Changing a nanobody against a Pseudoxanthomonas tautomerase family protein

The target is a tautomerase family protein from Pseudoxanthomonas taiwanensis: MSRVTATVRKPKSAEFKTRLLDAVHAALVASGVPETDRFQRVLELEAADFRYDPSYPDLSSPRGEDFVLIEILWSAGRSVKVKKKLLADLMQRLEAQGLDPEQVMVCFKETTWENWAFAGGRLIHA

The starting nanobody, numbered sequentially along its chain, is: DVQLVESGGGLVQAGGSLRLSCAASGFTFSNDAMYWGRQAPGKGREWVSGISSALSIPAYASSVKGRFTISRDNAKNTLYLQMNNLKPEDTALYYCVKLDPKKRRGFNVLSDADYWGQGTQVTVSS

The predicted pose of the binder on its target:
């Protein structure tokens, strides 16, 4: 189970947002997430509302207007090796789409299976 | 010196096929993502397709998805674009593109500052 939030700086085209979200979903599916487990959103923020360091921790090129923060909330229990493989695959898919992988920050958030209610207040894994 | 030399363009009737090639030299081809761009008469440059470096993952603009296939042969330092079911709106000068890592400033992979070939003309008659 997964939920994706991509935070970007205004303005971004519909094509930019579609390319970004499609790459993330494809990487999740390749890692074993079901194709229909597709819950995504984009947050577009004004420059004043979206602060990020240009170089932390030691980027080869600075973060700019096209910086992307991707937060993936998914079920707990995945190893660091699984996360590394997902990240490598995602960076390759973004690279193929013309996105600069150095502009992309990814944060994994984990929760247990019983914390998901998809509709009607029902905990289907509790 | 980075050199990109496109070939395989020509005049073709709508519904036809062409295969473009790009001979690359002056860098380690297998280490870089590669891209096809195009420029139609009176329009700006448009990203068409990309292929990642390590995993050779392809990506396509929505206007060509399902009709065009990007591939690479790292042994021959050659990038390909197989174009099927060509339409009059595919008429353009097609370019092979490599990023300049020294000039990357963010998310814009297809900029005037990157390495572009001379282009090969594709003309699709109705």
């Amino acid at each position: 189970m997964s939920r994706v939030t991509a935070t970007v700086r205004k303005p971004k085209s519909a094509e930019f947002k579609t390319r970004l979200l499609d790459a993330v979903h494809a990487a999740l599916v390749a890692s074993g997430v079901p194709e229909t487990d597709r819950f995504q959103r984009v947050l577009e923020l004004e420059a004043a509302d979206f602060r990020y360091d240009p170089s932390y921790p030691d980027l080869s090129s600075p973060r700019g207007e096209d910086f992307v923060l991707i937060e993936i909330l998914w079920s707990a229990g995945r190893s660091v090796k699984v996360k590394k493989k997902l990240l490598a695959d995602l960076m390759q898919r973004l690279e193929a789409q013309g996105l600069d992988p150095e502009q992309v920050m990814v944060c994994f958030k984990e929760t247990t299976w019983e914390n998901w209610a998809f509709a009607g207040g029902r905990l289907i894994h509790a | 010196d980075v050199q990109l030399v496109e070939s395989g363009g020509g005049l073709v009737q709508a519904g036809g096929s062409l295969r473009l090639s790009c001979a690359a030299s002056g860098f380690t081809f297998s280490n870089d993502a590669m891209y096809w761009g195009r420029q139609a008469p009176g329009k700006g440059r448009e990203w068409v397709s990309g292929i990642s470096s390590a995993l050779s993952i392809p990506a396509y603009a929505s206007s060509v998805k399902g009709r065009f296939t990007i591939s690479r042969d790292n042994a021959k330092n050659t990038l390909y674009l197989q174009m099927n079911n060509l339409k009059p709106e595919d008429t353009a000068l097609y370019y092979c593109v490599k990023l300049d890592p020294k000039k990357r400033r963010g998310f814009n992979v297809l900029s005037d500052a990157d390495y572009w070939g001379q282009g090969t003309q594709v003309t699709v008659s109705s």

All structures and outcomes here are computed, and none comes from experiment.

Is Y35→L/G50→N favourable or unfavourable for binding? The nanobody's Y35, in CDR1, hydrogen-bonds to the backbone of target E95 and rests on target G98, while its G50, in CDR2, just grazes target A96.

Prediction: Strongly unfavourable. No reliable complex emerges. Leucine cannot make the tyrosine's hydrogen bond, and asparagine may crowd position 50, but either change could be responsible.

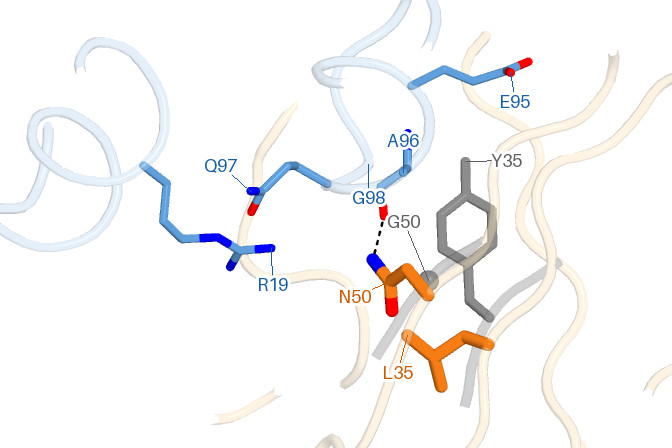
Y35→L/G50→N near target E95, A96 and G98, with old side chains gray, new ones orange and target residues blue. The close-ups each come from a single predicted structure, whose polar contacts are dashed; only those that persist from model to model count as bonds in the text.

Does G50→L/F107→R hold the target more firmly than the parent sequence does? G50 is next to target A96. F107, in CDR3, lies against target F16 and L99 and makes a backbone hydrogen bond to target D66.

Prediction: No, far less firmly. The mutant has no dependable placement. Added bulk at 50 or a charge against a greasy patch could each explain this.

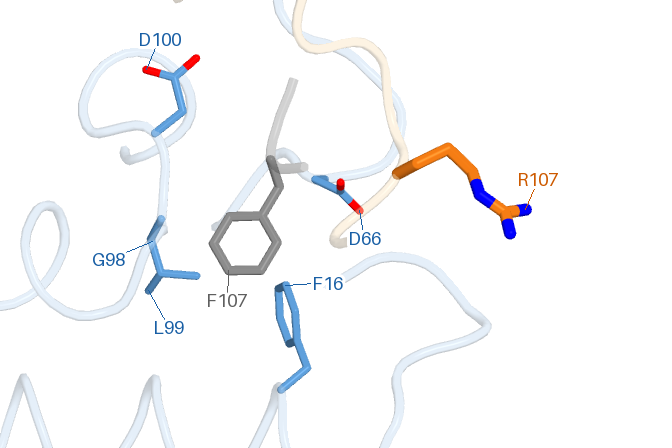
F107→R near target F16, D66 and L99, with the mutant laid onto the parent's pose.

Would S52→I make the binder better? This CDR2 serine hydrogen-bonds to target Q92 and nestles against Q92 and A96, both in a helix.

Prediction: Probably not; it looks much worse. The binding arrangement becomes uncertain. Isoleucine removes the hydroxyl and adds bulk where space may be tight.

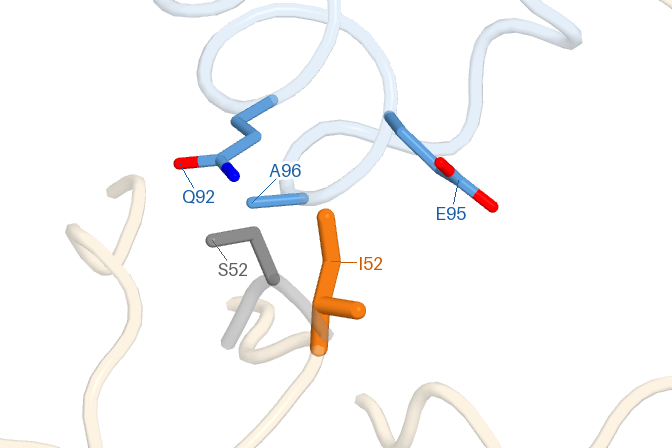
S52→I beside target Q92, E95 and A96.

Is G106→A favourable or unfavourable for binding? G106, in CDR3, only brushes the target's loop residues D66 and D100.

Prediction: Neither; it looks neutral. Alanine still brushes D66, and the nanobody's L99 now rests on target G98. There seems to be room for a methyl group but little for it to grip, and the parent sequence stays.

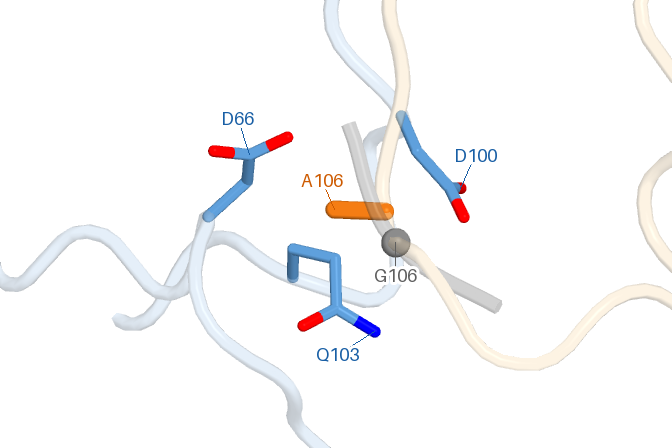
G106→A near target D66, D100 and Q103.

Does S53→D give a firmer hold on the target? S53, in CDR2, hydrogen-bonds to target E95 through both its side chain and its backbone.

Prediction: No, a looser one. Aspartate keeps the backbone bond and gains a hydrogen bond to target Q92, but loses the side-chain bond to E95. It also sets two negative charges close together, which probably outweighs the gain.

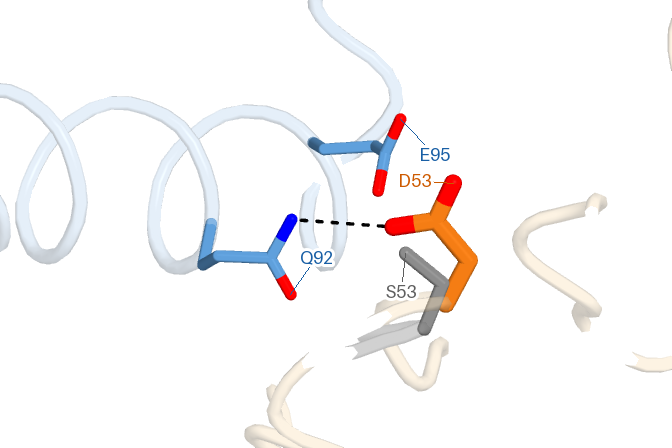
S53→D beside target Q92 and E95.

Would A59→K/F107→I improve the binder? A59, in CDR2, sits against target A96 and Q97, and F107 covers target F16 and L99.

Prediction: Probably not; it looks far worse. No convincing complex forms. Lysine may be too long for the alanine's place, or isoleucine a poor substitute for the flat ring; the pair cannot tell us which.

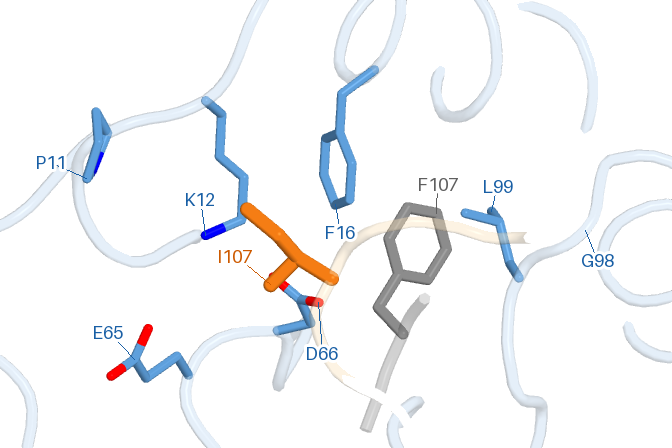
F107→I near target F16, D66 and L99, with the mutant laid onto the parent's pose.

Is G50→Y on its own favourable or unfavourable? The glycine makes only a glancing contact with target A96.

Prediction: Strongly unfavourable. Again there is no trustworthy pose. All three mutants that put a side chain here fare badly, and this one isolates the position. Glycine probably leaves the space that lets the target's helix come close.

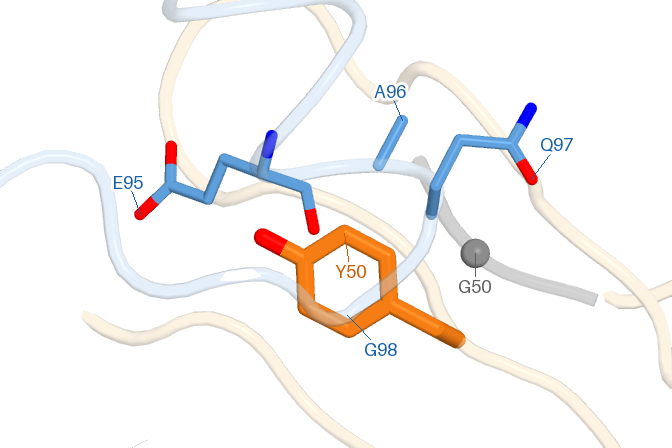
G50→Y near target E95, A96, Q97 and G98.

Is the target bound more firmly with G106→E? The glycine lightly touches two target aspartates, D66 and D100.

Prediction: No, about as firmly. E106 makes a backbone hydrogen bond to D66, with no evident benefit. Its charge can presumably point away from the aspartates. Like alanine, it is tolerated but not kept.

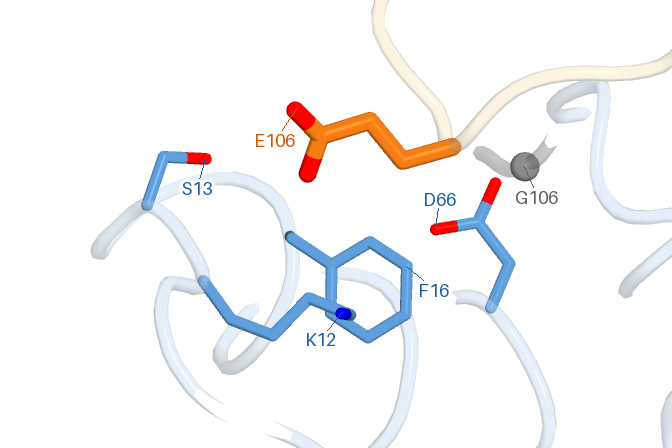
G106→E near target K12, F16 and D66, with the parent laid onto the new pose.

Would S52→T make a better binder? The serine fits against target Q92 and A96 and hydrogen-bonds to Q92.

Prediction: Probably not; it looks much worse. The nanobody finds no reliable position. Threonine keeps a hydroxyl and adds just one methyl group, which suggests that size or shape is limiting here.

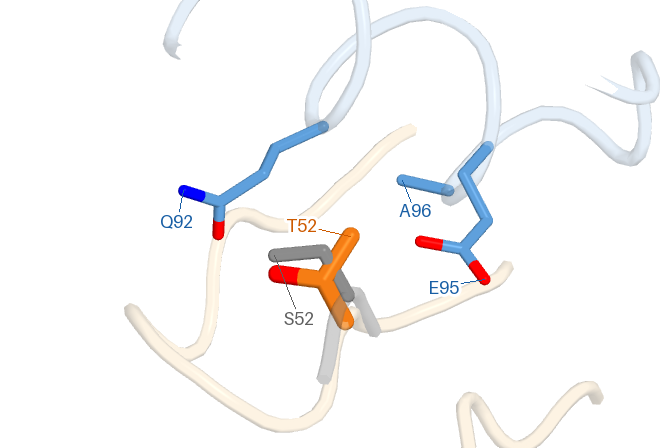
S52→T beside target Q92, E95 and A96.

Is S52→K favourable or unfavourable for binding? The change replaces the same serine, with its hydrogen bond to target Q92 and its close fit against A96.

Prediction: Strongly unfavourable. The pose is again uncertain. Acidic target E95 is nearby, but a long lysine probably cannot fit, in keeping with the isoleucine and threonine results.

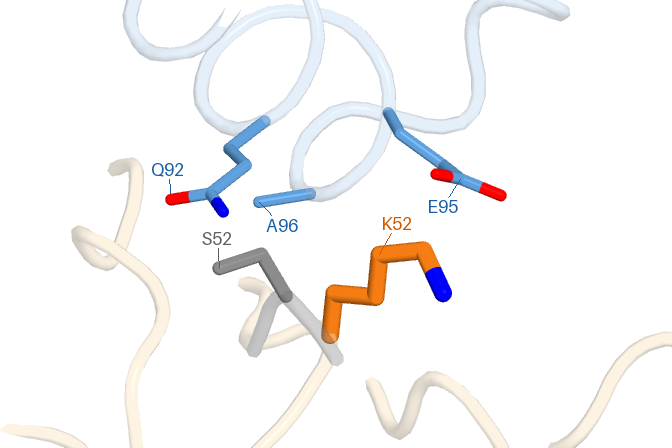
S52→K among target Q92, E95 and A96.

Does R104→S bind the target more firmly than the parent sequence? R104, in CDR3, leans on target D100 and forms a salt bridge with it.

Prediction: No, about as firmly. Serine makes no lasting contact with the target, so the salt bridge appears dispensable, perhaps because water competes well for exposed charges. The parent sequence keeps R104.

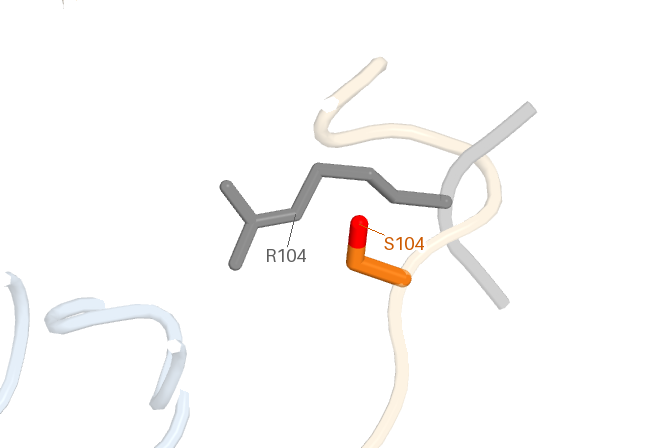
R104→S, with the parent laid onto the new pose and no target residue close enough to draw.

Would L99→R/N108→L make the binder better? Neither of these CDR3 residues has a consistent contact with the target in the parent sequence.

Prediction: Probably, yes. R99 hydrogen-bonds to the backbone of target G98 and lies against target D100. L108 rests on G98 and forms a backbone-to-backbone hydrogen bond with it, while the nanobody's G106 gains one with D100. Two idle positions now engage the loop following the target's helix, which probably explains the gain, though neither change can take sole credit. Both are carried into the new parent sequence.

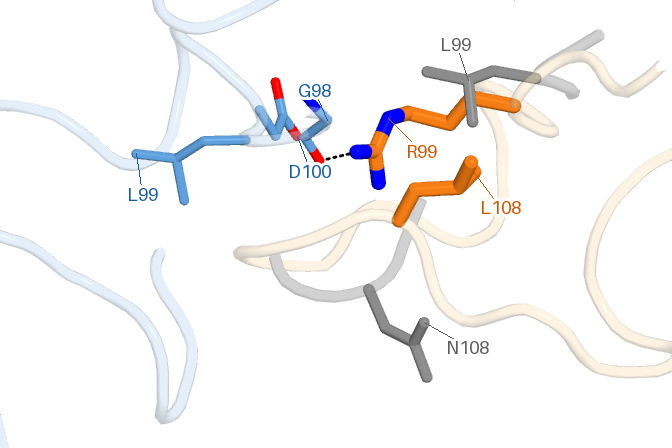
L99→R/N108→L beside target G98, L99 and D100.

Is S53→R/A54→P favourable or unfavourable? In CDR2, S53 makes two hydrogen bonds to target E95, and the backbone of A54 makes one to target Q92.

Prediction: Unfavourable. Arginine keeps the backbone bond and forms a salt bridge with E95, and the nanobody's I57 gains contact with Q92. Proline, however, has no backbone NH to donate and only skims Q92. That lost bond is a plausible cause, but the arginine may contribute too.

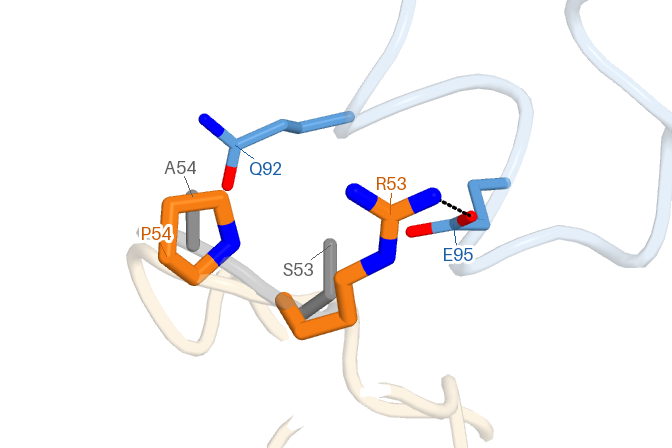
S53→R/A54→P beside target Q92 and E95.

Does S52→V hold the target more firmly? The parent sequence still has the serine that hydrogen-bonds to target Q92 and touches A96.

Prediction: No, far less firmly. Valine contacts target Q92, E95 and A96, but the serine's hydrogen bond is gone, as are both bonds from S53 to E95 and the one from A54 to Q92. A larger residue seems to nudge CDR2 out of alignment, which would fit all four replacements at 52.

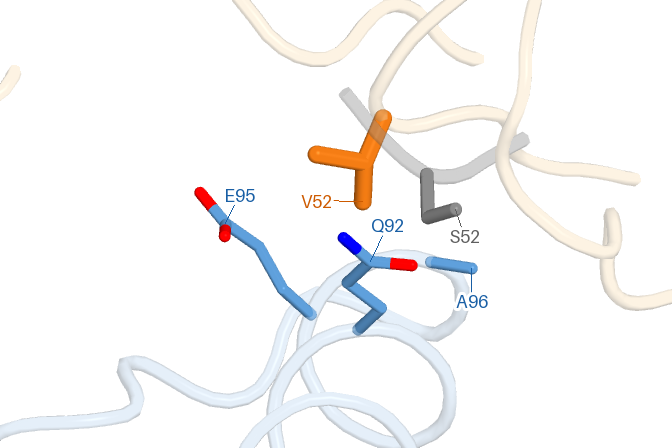
S52→V against target Q92, E95 and A96.

Would A54→S improve the binder? The alanine holds target Q92 through a backbone hydrogen bond.

Prediction: Probably not; it looks unchanged. Serine keeps that bond and adds another from its side chain, while R99 loses its contact with target D100. The gain and loss may cancel, or both may be minor. The parent sequence stays.

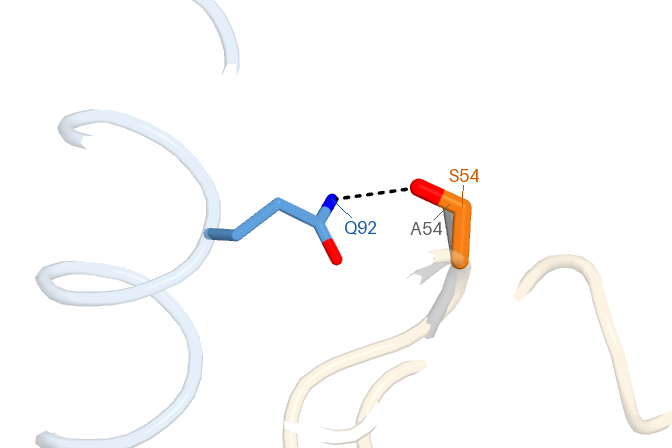
A54→S beside target Q92.

Is F107→Y favourable or unfavourable for binding? In the current parent sequence, this phenylalanine lies against target F16, R19, G98 and L99.

Prediction: Favourable, and the change is kept. Tyrosine rests on target E65 instead, and CDR3 rearranges. G106 trades its backbone bond with target D100 for bonds with E65 and D66, and L108 leaves target G98 to cover target F16 and L99. The framework residue S62 also gains a backbone hydrogen bond to target E15. The added hydroxyl may favour a more polar setting for the ring, with leucine taking over the greasy patch.

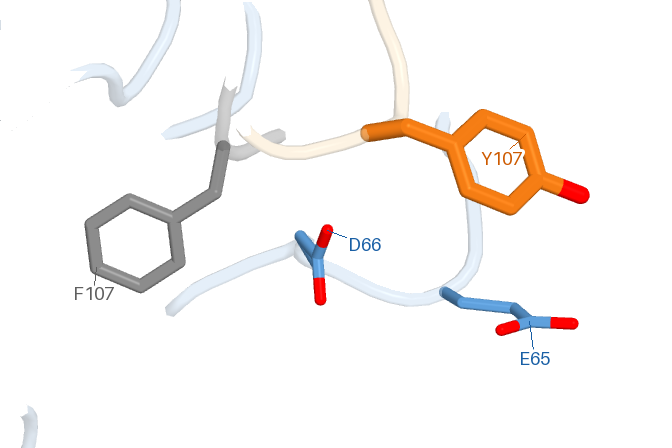
F107→Y near target E65 and D66, with the parent laid onto the new pose.

The best design carries L99→R/F107→Y/N108→L and is predicted to be far better than the start, with a confidently modelled interface: DVQLVESGGGLVQAGGSLRLSCAASGFTFSNDAMYWGRQAPGKGREWVSGISSALSIPAYASSVKGRFTISRDNAKNTLYLQMNNLKPEDTALYYCVKRDPKKRRGYLVLSDADYWGQGTQVTVSS

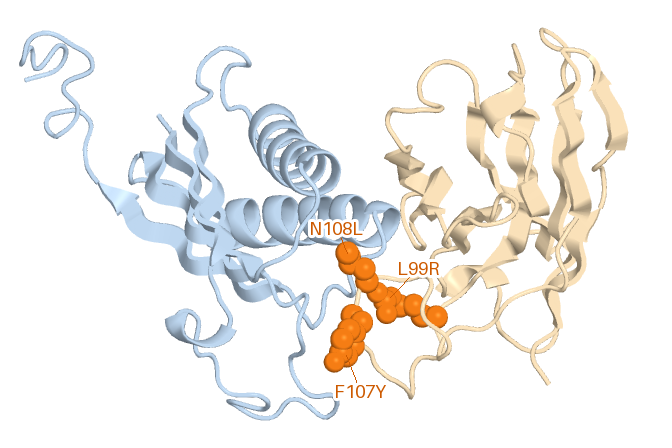
The final complex, with the target pale blue, the nanobody pale orange and the side chains that differ from the start as orange spheres.

So what does this target want? The predictions favour a close fit along its Q92 to Q97 helix. On the nanobody, that means glycine at 50, serine at 52, a small neutral hydrogen-bonding residue at 53 and a free backbone NH at 54, where alanine or serine serves. A33, Y35, W47, L55, I57 and A59 complete this surface, although none is tested alone.

In CDR3, the predictions favour R99 and L108 together with tyrosine at 107. Arginine reaches the backbone of target G98, leucine covers target F16 and L99, and tyrosine lies on target E65. Backbone bonds from G106 to target E65 and D66, and from V109 to target G98, secure the loop. Positions 104 and 106 look forgiving, at least in the starting design, and in the best design it is R105 that pairs with target D100.

The predictions argue against added bulk at 50 or 52, a negative charge at 53 beside target E95 and, less certainly, proline at 54.